Biochemist: How does a small binder grip a surface where charged side chains and exposed loops lie among nonpolar groups? Our target is an ABC-type transport auxiliary lipoprotein component domain-containing protein from Alcanivoracaceae.

Target sequence: MALLAACASNPAGPSVQYLLPGAAQSALRGELPDIRLDTAGYLDQSGVIMQTSAVEVRAARQHQWAEPLPRQLARSLAARLARAGVAAPGRLEVLVTRFQGTAEGEAVIEGQWRFLGDQGTRSGAHFLERRPLPRDGYPALVEQLDAGWNAVADGIANGLTGAAR

Starting minibinder: MESDDKRRFRVLAWLMKESFEDLLRETAGEPLSPELEERFYRILERFREKLGEVPKLERKFGKKFERLAEELIDEFFEFHFGER

Predicted complex (target, then binder):
Amino acid sequence: MALLAACASNPAGPSVQYLLPGAAQSALRGELPDIRLDTAGYLDQSGVIMQTSAVEVRAARQHQWAEPLPRQLARSLAARLARAGVAAPGRLEVLVTRFQGTAEGEAVIEGQWRFLGDQGTRSGAHFLERRPLPRDGYPALVEQLDAGWNAVADGIANGLTGAAR
Amino acid sequence: MESDDKRRFRVLAWLMKESFEDLLRETAGEPLSPELEERFYRILERFREKLGEVPKLERKFGKKFERLAEELIDEFFEFHFGER
């Protein structure tokens, strides 16, 4: 029996790049807060994240965000707040600590926000969104992450409307 | 719609296939070796362990999992031998 070694050298095929649908919207300036959004350190890279166990995350090698995630999330949030008619001038700080799929078959978004209004009002909350993945693959994950981020944005809008006058 | 158990298994299978595909991409052109086989079988072991962490899931989908594993085994050796 003879074994032949193949001389293949080509790298893997091209990666797929993703934009959140909500990040395609433009925001109207006005009485919106100044949004400062950060993500947890492990999200500071381009791969779409899957949590593969209680202690493991994995960044996809072939499925990457087309723009840095904080930029996309901030733009989507601003557009959503504008559409909701939010009038809350001030500083809105958002920290996103999870933005990923899970082995349990969910898209998970977690973090917190804090608001300091120009007139001294203060508010904030923790958010956690979980949404079932209806199909395999990263396109379905990205769709659920976008929908979950919209739900987070709606919660922020409600919080700003209830607190800031 | 789809039960929680079916969804969990579907995602498990998806992640195992992706891990396998990543291994093939990393190792394209490498000759088959005991070290490469060990890396491949560790992927299967890891996902078999994840399946076993939910006993109900293992009972419902264990046969499906092993059929998928057998398909990946065949594909792995075909990819790295290239001969018939």
């Amino acid at each position: 029996m003879a074994l032949l070694a193949a001389c293949a050298s080509n790298p893997a095929g091209p990666s797929v790049q993703y934009l959140l649908p909500g990040a395609a919207q433009s925001a109207l300036r006005g009485e919106l807060p100044d949004i400062r959004l950060d993500t947890a350190g492990y999200l500071d890279q381009s791969g779409v994240i899957m949590q593969t166990s209680a202690v493991e995350v994995r960044a996809a090698r072939q499925h990457q965000w087309a723009e840095p995630l904080p930029r996309q999330l901030a733009r989507s949030l601003a557009a959503r707040l504008a559409r909701a008619g939010v009038a809350a001038p001030g500083r809105l700080e958002v920290l996103v600590t999870r933005f990923q799929g899970t082995a349990e078959g969910e898209a998970v978004i977690e973090g917190q926000w804090r608001f300091l209004g120009d007139q001294g009002t203060r508010s904030g909350a923790h958010f956690l969104e979980r949404r079932p993945l209806p199909r395999d693959g990263y396109p379905a994950l990205v769709e659920q992450l976008d929908a979950g981020w919209n739900a987070v944005a709606d919660g922020i809008a409600n919080g700003l409307t209830g607190a800031a006058r | 719609m789809e039960s929680d158990d079916k969804r969990r298994f579907r995602v498990l299978a998806w992640l195992m296939k992706e891990s396998f595909e990543d291994l093939l991409r990393e190792t394209a052109g490498e000759p088959l070796s005991p070290e490469l086989e060990e890396r491949f079988y560790r992927i299967l072991e890891r996902f078999r362990e994840k399946l076993g962490e939910v006993p109900k899931l293992e009972r419902k989908f264990g046969k499906k999992f092993e059929r998928l594993a057998e398909e990946l085994i065949d594909e792995f050796f075909e990819f790295h031998f290239g001969e018939r």

Structural biologist: It must repay the cost of stripping water from polar groups through packing and charge pairing. Here the binder's first helix supplies most contacts. All structures and binding effects are computed estimates that await experimental confirmation.

Biochemist: The first step is E58Q, in the binder's third helix, where glutamate has no steady target contact. What happens?

Structural biologist: The score is essentially unchanged. Glutamine makes no lasting contact either, so we keep the starting design.

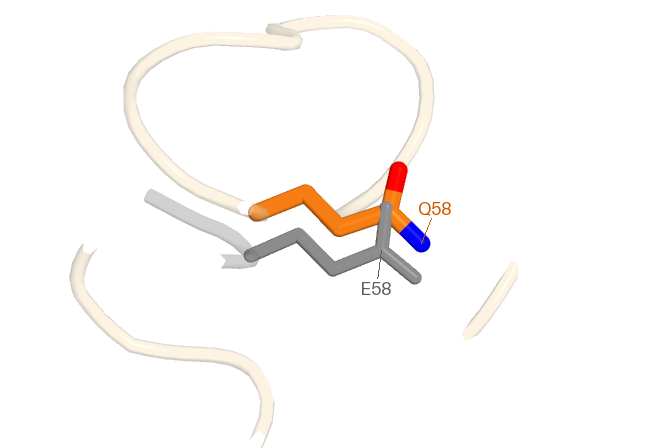
E58Q, with no target residue close enough to draw; close-ups show old side chains gray, new ones orange and target residues blue. Dashes in these pictures mark polar contacts in a single prediction; the text goes by what most predictions agree on, which may be fewer bonds.

Biochemist: Next come S19E, E26D, K50R and L68I together. In the first helix, S19 grazes target R58 and E26 pairs with target R61. In the second, K50 bonds to the target's T52 backbone and pairs with its E56. L68 has no steady contact.

Structural biologist: The set is predicted to improve binding and becomes the best design so far. E19 packs against target R58, D26 and R50 retain the salt bridges, and I68 stays off the interface. Extra negative charge near arginine may help, but no single replacement can take credit.

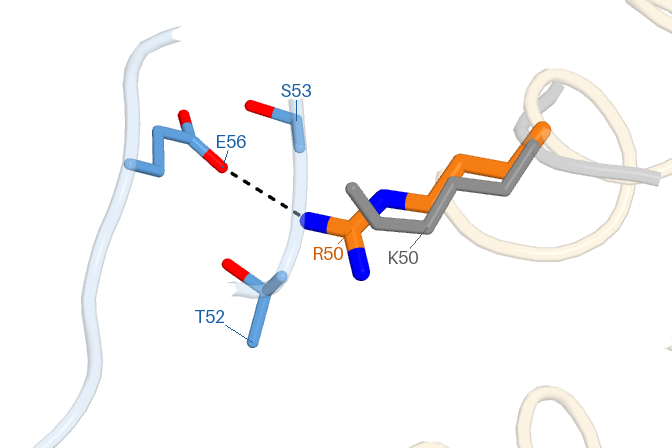
K50R beside target T52, S53 and E56.

Biochemist: What about E18D? This first-helix glutamate packs against target Y138 and hydrogen-bonds to it.

Structural biologist: The calculation shows no clear preference, so E18 stays. Aspartate preserves both interactions and adds a salt bridge to target R58, without evident benefit in this design.

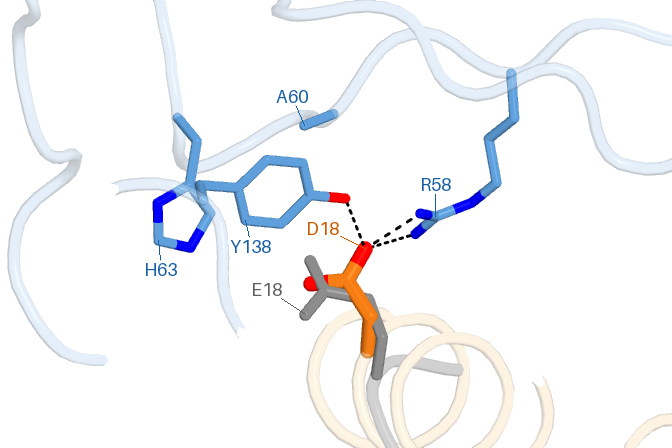
E18D with target R58, A60, H63 and Y138.

Biochemist: And F79N, replacing a third-helix ring that lacks steady target contact?

Structural biologist: Predicted binding holds level. Asparagine also leaves the target alone, and we retain phenylalanine.

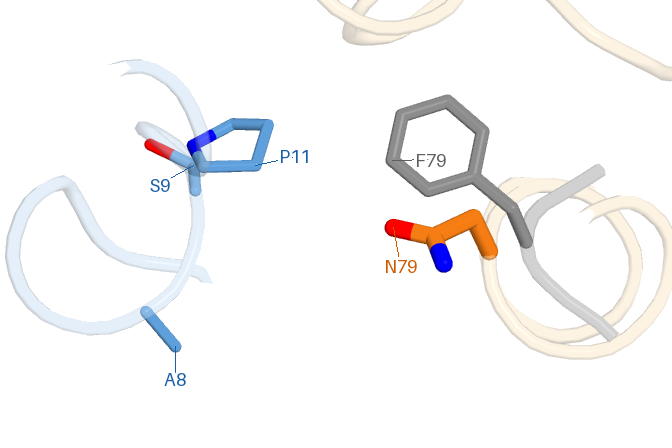
F79N near target A8, S9 and P11.

Biochemist: Now R10F, in the first helix. Arginine hydrogen-bonds to the backbone of target L133 and R135 and forms a salt bridge with target D136.

Structural biologist: The modelled interface improves, and F10 is carried forward. The ring lies along the target loop from L133 through P134 and R135 to D136, while binder W14 gains contact with target L141. Broad packing probably outweighs polar bonds that must compete with water.

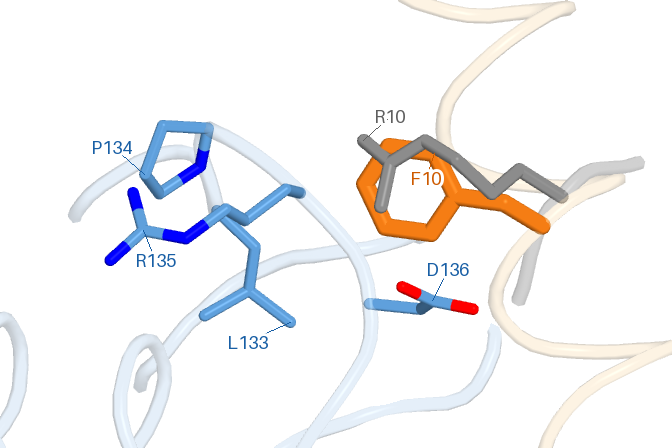
R10F against target L133, P134, R135 and D136.

Biochemist: What does E19V do? In the best design so far, that glutamate only brushes target R58.

Structural biologist: It is expected to reduce affinity sharply, so E19 remains. Valine packs against that arginine, and contacts alone don't explain the loss. Removing a complementary charge and adding a beta-branched residue, which helices accommodate poorly, may both contribute.

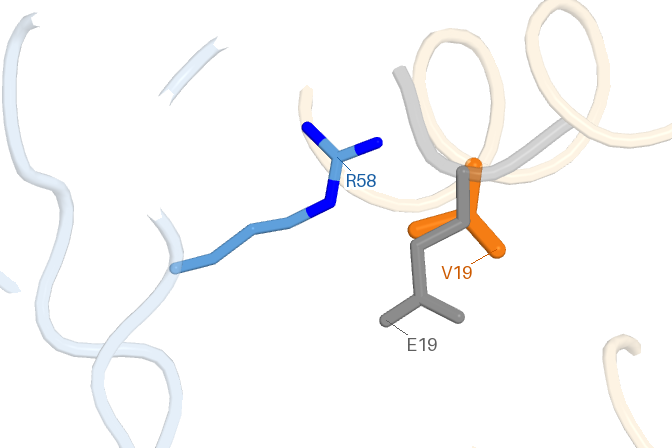
E19V beside target R58.

Biochemist: Take F10Y, V11A, R50N and F79Y. F10 covers the target's L133 loop, V11 rests on target A103, R50 skims target T52, and F79 has no steady partner.

Structural biologist: That combination is strongly disfavored by the calculation and is dropped. The binder shifts, and although A11 still meets target A103, Y10, N50 and Y79 have no stable contacts. Lost loop packing is a plausible cause, though the tyrosine at position 10 cannot be blamed alone.

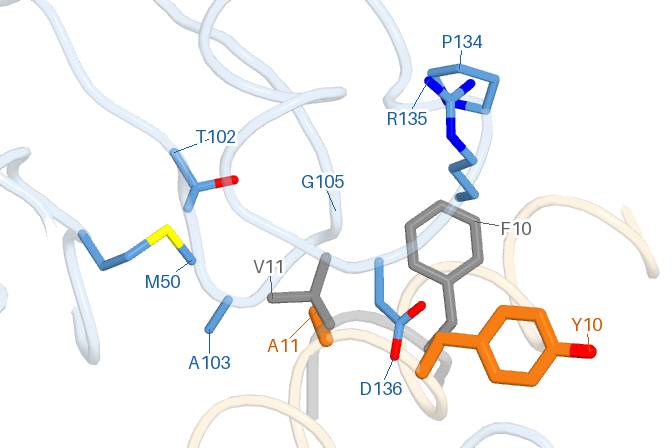
V11A and F10Y with target M50, A103 and the P134 to D136 loop.

Biochemist: How about R7A, R8K, F10A and R50A? Binder R7 lies against target G105 and P132, and R8 against target E104; F10 and R50 sit as before.

Structural biologist: The modelled interface deteriorates badly, and we discard the set. The pose moves, A7 and K8 make only glancing contacts, A10 reaches just target D136, and A50 loses touch. The smaller side chains probably leave too little surface against the target.

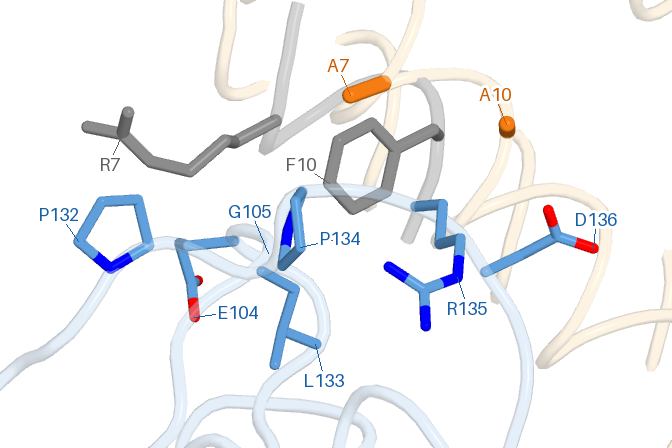
F10A and R7A with target E104, G105 and P132 through D136.

Biochemist: Does E83G matter? That glutamate sits in the binder's tail, with no regular target contact.

Structural biologist: The score scarcely moves. Glycine is equally unengaged, and E83 stays.

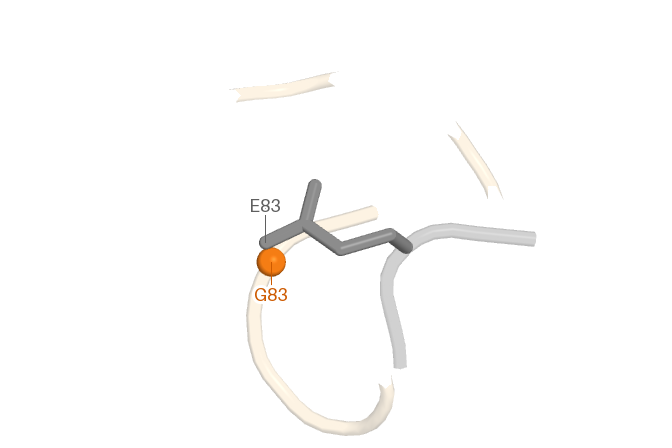
E83G, with the old binder laid onto the new pose and no target residue close enough to draw.

Biochemist: Consider W14Y, E19W, D26V and F79D. First-helix W14 contacts target M50, D136, G137, Y138 and L141. E19 brushes target R58, D26 pairs with target R61, and F79 is free of the target.

Structural biologist: They are predicted to impair binding severely and are set aside. No reliable bound arrangement emerges, so new contacts cannot be assigned. Shrinking the central ring while removing two acids near target arginines could undermine both packing and attraction.

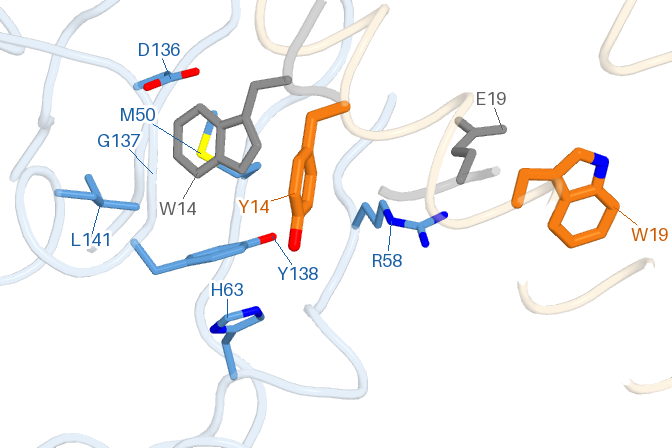
W14Y and E19W laid onto the earlier design's pose, with target M50, R58, Y138 and L141.

Biochemist: And R25Y, where the first-helix arginine leans on target Q62?

Structural biologist: Expected affinity is about the same. Tyrosine takes over that contact, suggesting the charge is dispensable, but R25 is retained.

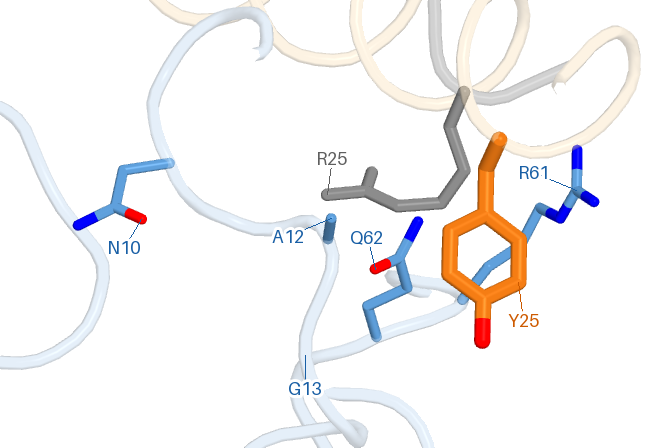
R25Y near target A12, R61 and Q62.

Biochemist: Next are L24M, R25Q, D26L and R84S. L24 grazes target P11, R25 meets target Q62, D26 pairs with target R61, and terminal R84 has no steady contact.

Structural biologist: This variant is inferior by the score and is not kept. Q25 hydrogen-bonds to target Q62, but M24, L26 and S84 make no lasting contact. The missing salt bridge is a likely contributor.

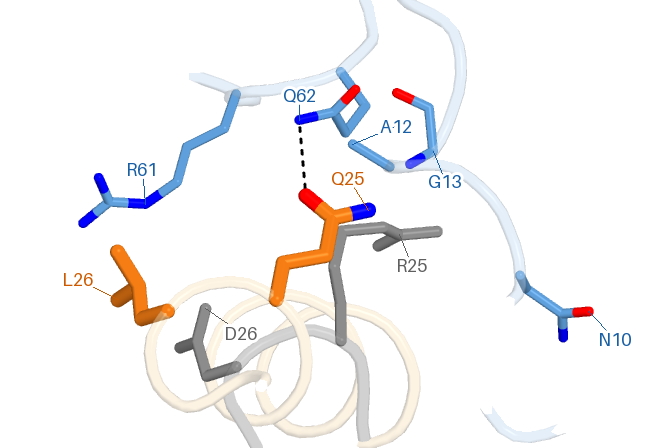
R25Q and D26L near target R61 and Q62.

Biochemist: What of F79T, again at that noncontacting third-helix position?

Structural biologist: The calculation is indifferent, and F79 stays. Threonine finds no steady partner, consistent with this position contributing little.

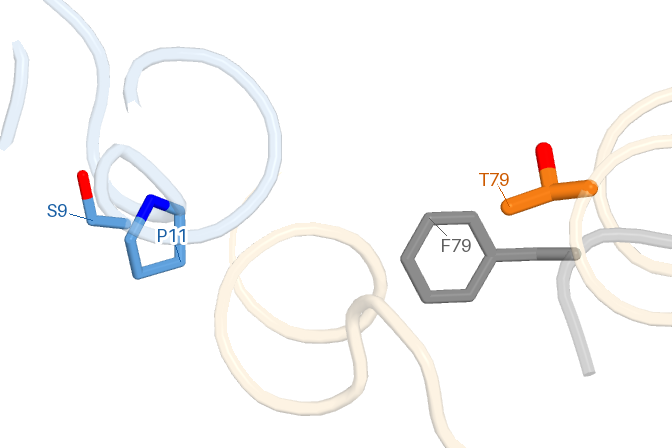
F79T near target S9 and P11.

Biochemist: Now E18D, D22Y, L24W and D26R. E18 bonds to target Y138, D22 pairs with target R58 and touches its R61, L24 skims target P11, and D26 pairs with target R61.

Structural biologist: Together they are expected to reduce affinity greatly, so none is adopted. D18 bridges to target R58, and W24 still hardly reaches the target. Y22 packs on target R61, while R26 disengages. Losing the salt bridges from positions 22 and 26, with added positive charge nearby, probably spoils the electrostatic match.

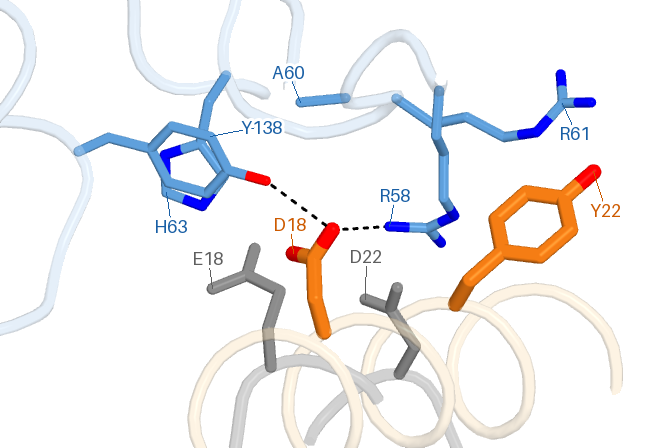
E18D and D22Y with target R58, R61 and Y138.

Biochemist: And E18D alone, now with F10 present? Glutamate still packs and hydrogen-bonds with target Y138.

Structural biologist: This time it is favored by the calculation and joins the best design so far. Aspartate holds target Y138 while packing and pairing with target R58. Binder R25 also gains hydrogen bonds to the target's Q62 and G13 backbone. The shorter acid may seat the helix better here, though the contacts don't fully explain why it was neutral earlier.

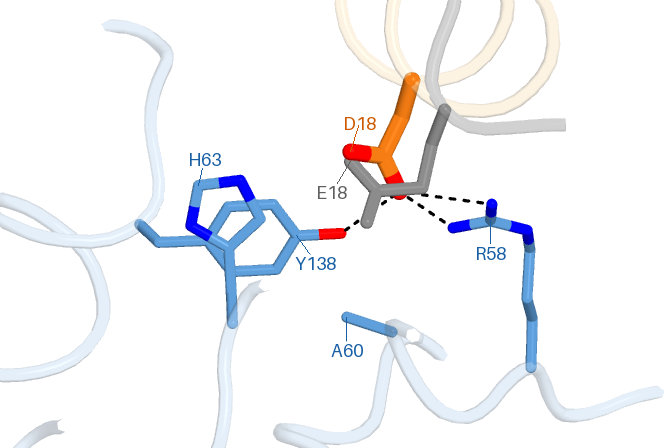
E18D among target R58, A60, H63 and Y138.

Biochemist: What follows from V11I? Valine sits against target A103.

Structural biologist: The design becomes far inferior by the score, so valine stays. Isoleucine touches target A103 and G105, but binder F10 loses target L133, and binder R7 trades packing on target P132 for a backbone hydrogen bond. One extra carbon seems to crowd a close fit.

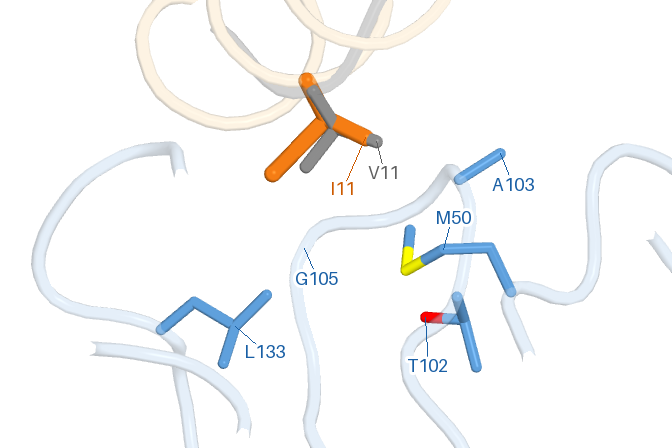
V11I with target M50, A103, G105 and L133.

Biochemist: And R25H? Arginine now packs against target A12 and Q62, hydrogen-bonding to the latter and to the target's G13 backbone.

Structural biologist: Predicted binding is little altered, and R25 remains. Histidine bonds to the target's A12 backbone and still meets its Q62. Binder E21 gains contacts while binder R50 loses its salt bridge, so the changes may offset each other.

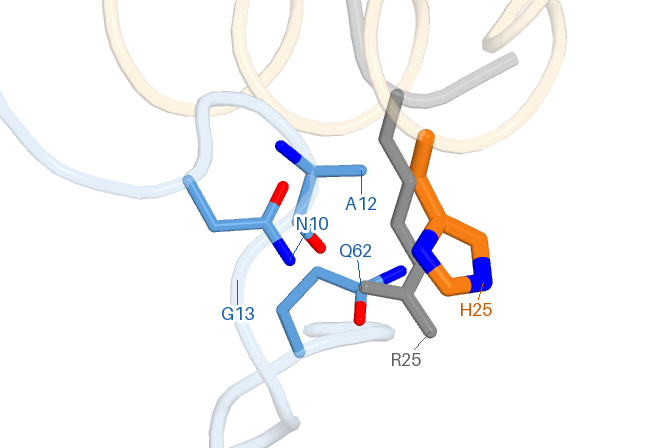
R25H beside target A12, G13 and Q62.

Biochemist: Which design comes out best overall?

Structural biologist: The one carrying R10F, E18D, S19E, E26D, K50R and L68I. It is far superior to the start by the score, with a confidently predicted interface.

Final sequence: MESDDKRRFFVLAWLMKDEFEDLLRDTAGEPLSPELEERFYRILERFRERLGEVPKLERKFGKKFERIAEELIDEFFEFHFGER

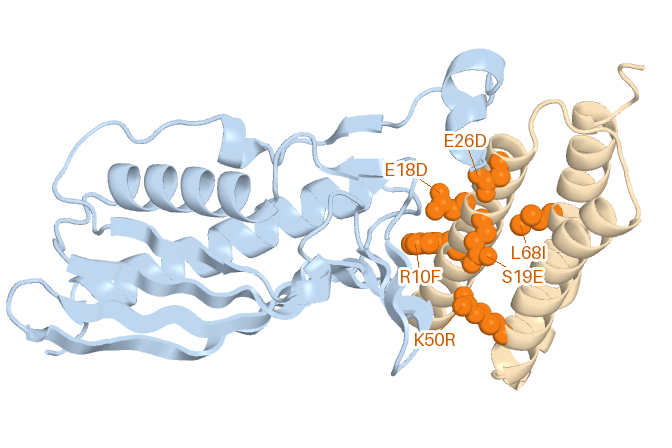
The final complex, with target pale blue, binder pale orange and side chains differing from the start as orange spheres.

Biochemist: So what does this target want from a binder?

Structural biologist: The predictions favor a helix with a nonpolar patch followed by an acidic stripe. The patch has F10 along the target's L133 to D136 loop, compact V11 against target A103, and W14 and L15 around target M50. Binder R7 and R8 flank it, although they, like W14, are only replaced in combinations.

The stripe places D18, E19 and D22 around target R58, with D18 also bonding to target Y138 and D26 pairing with target R61. Binder R50 adds a bridge to target E56. Position 25 tolerates arginine, tyrosine or histidine, and the replacements tried alone at binder positions 58, 79 and 83 matter little.

The predictions argue against isoleucine at 11, valine at 19, and combinations that strip away the loop packing or the acids facing the target's arginines.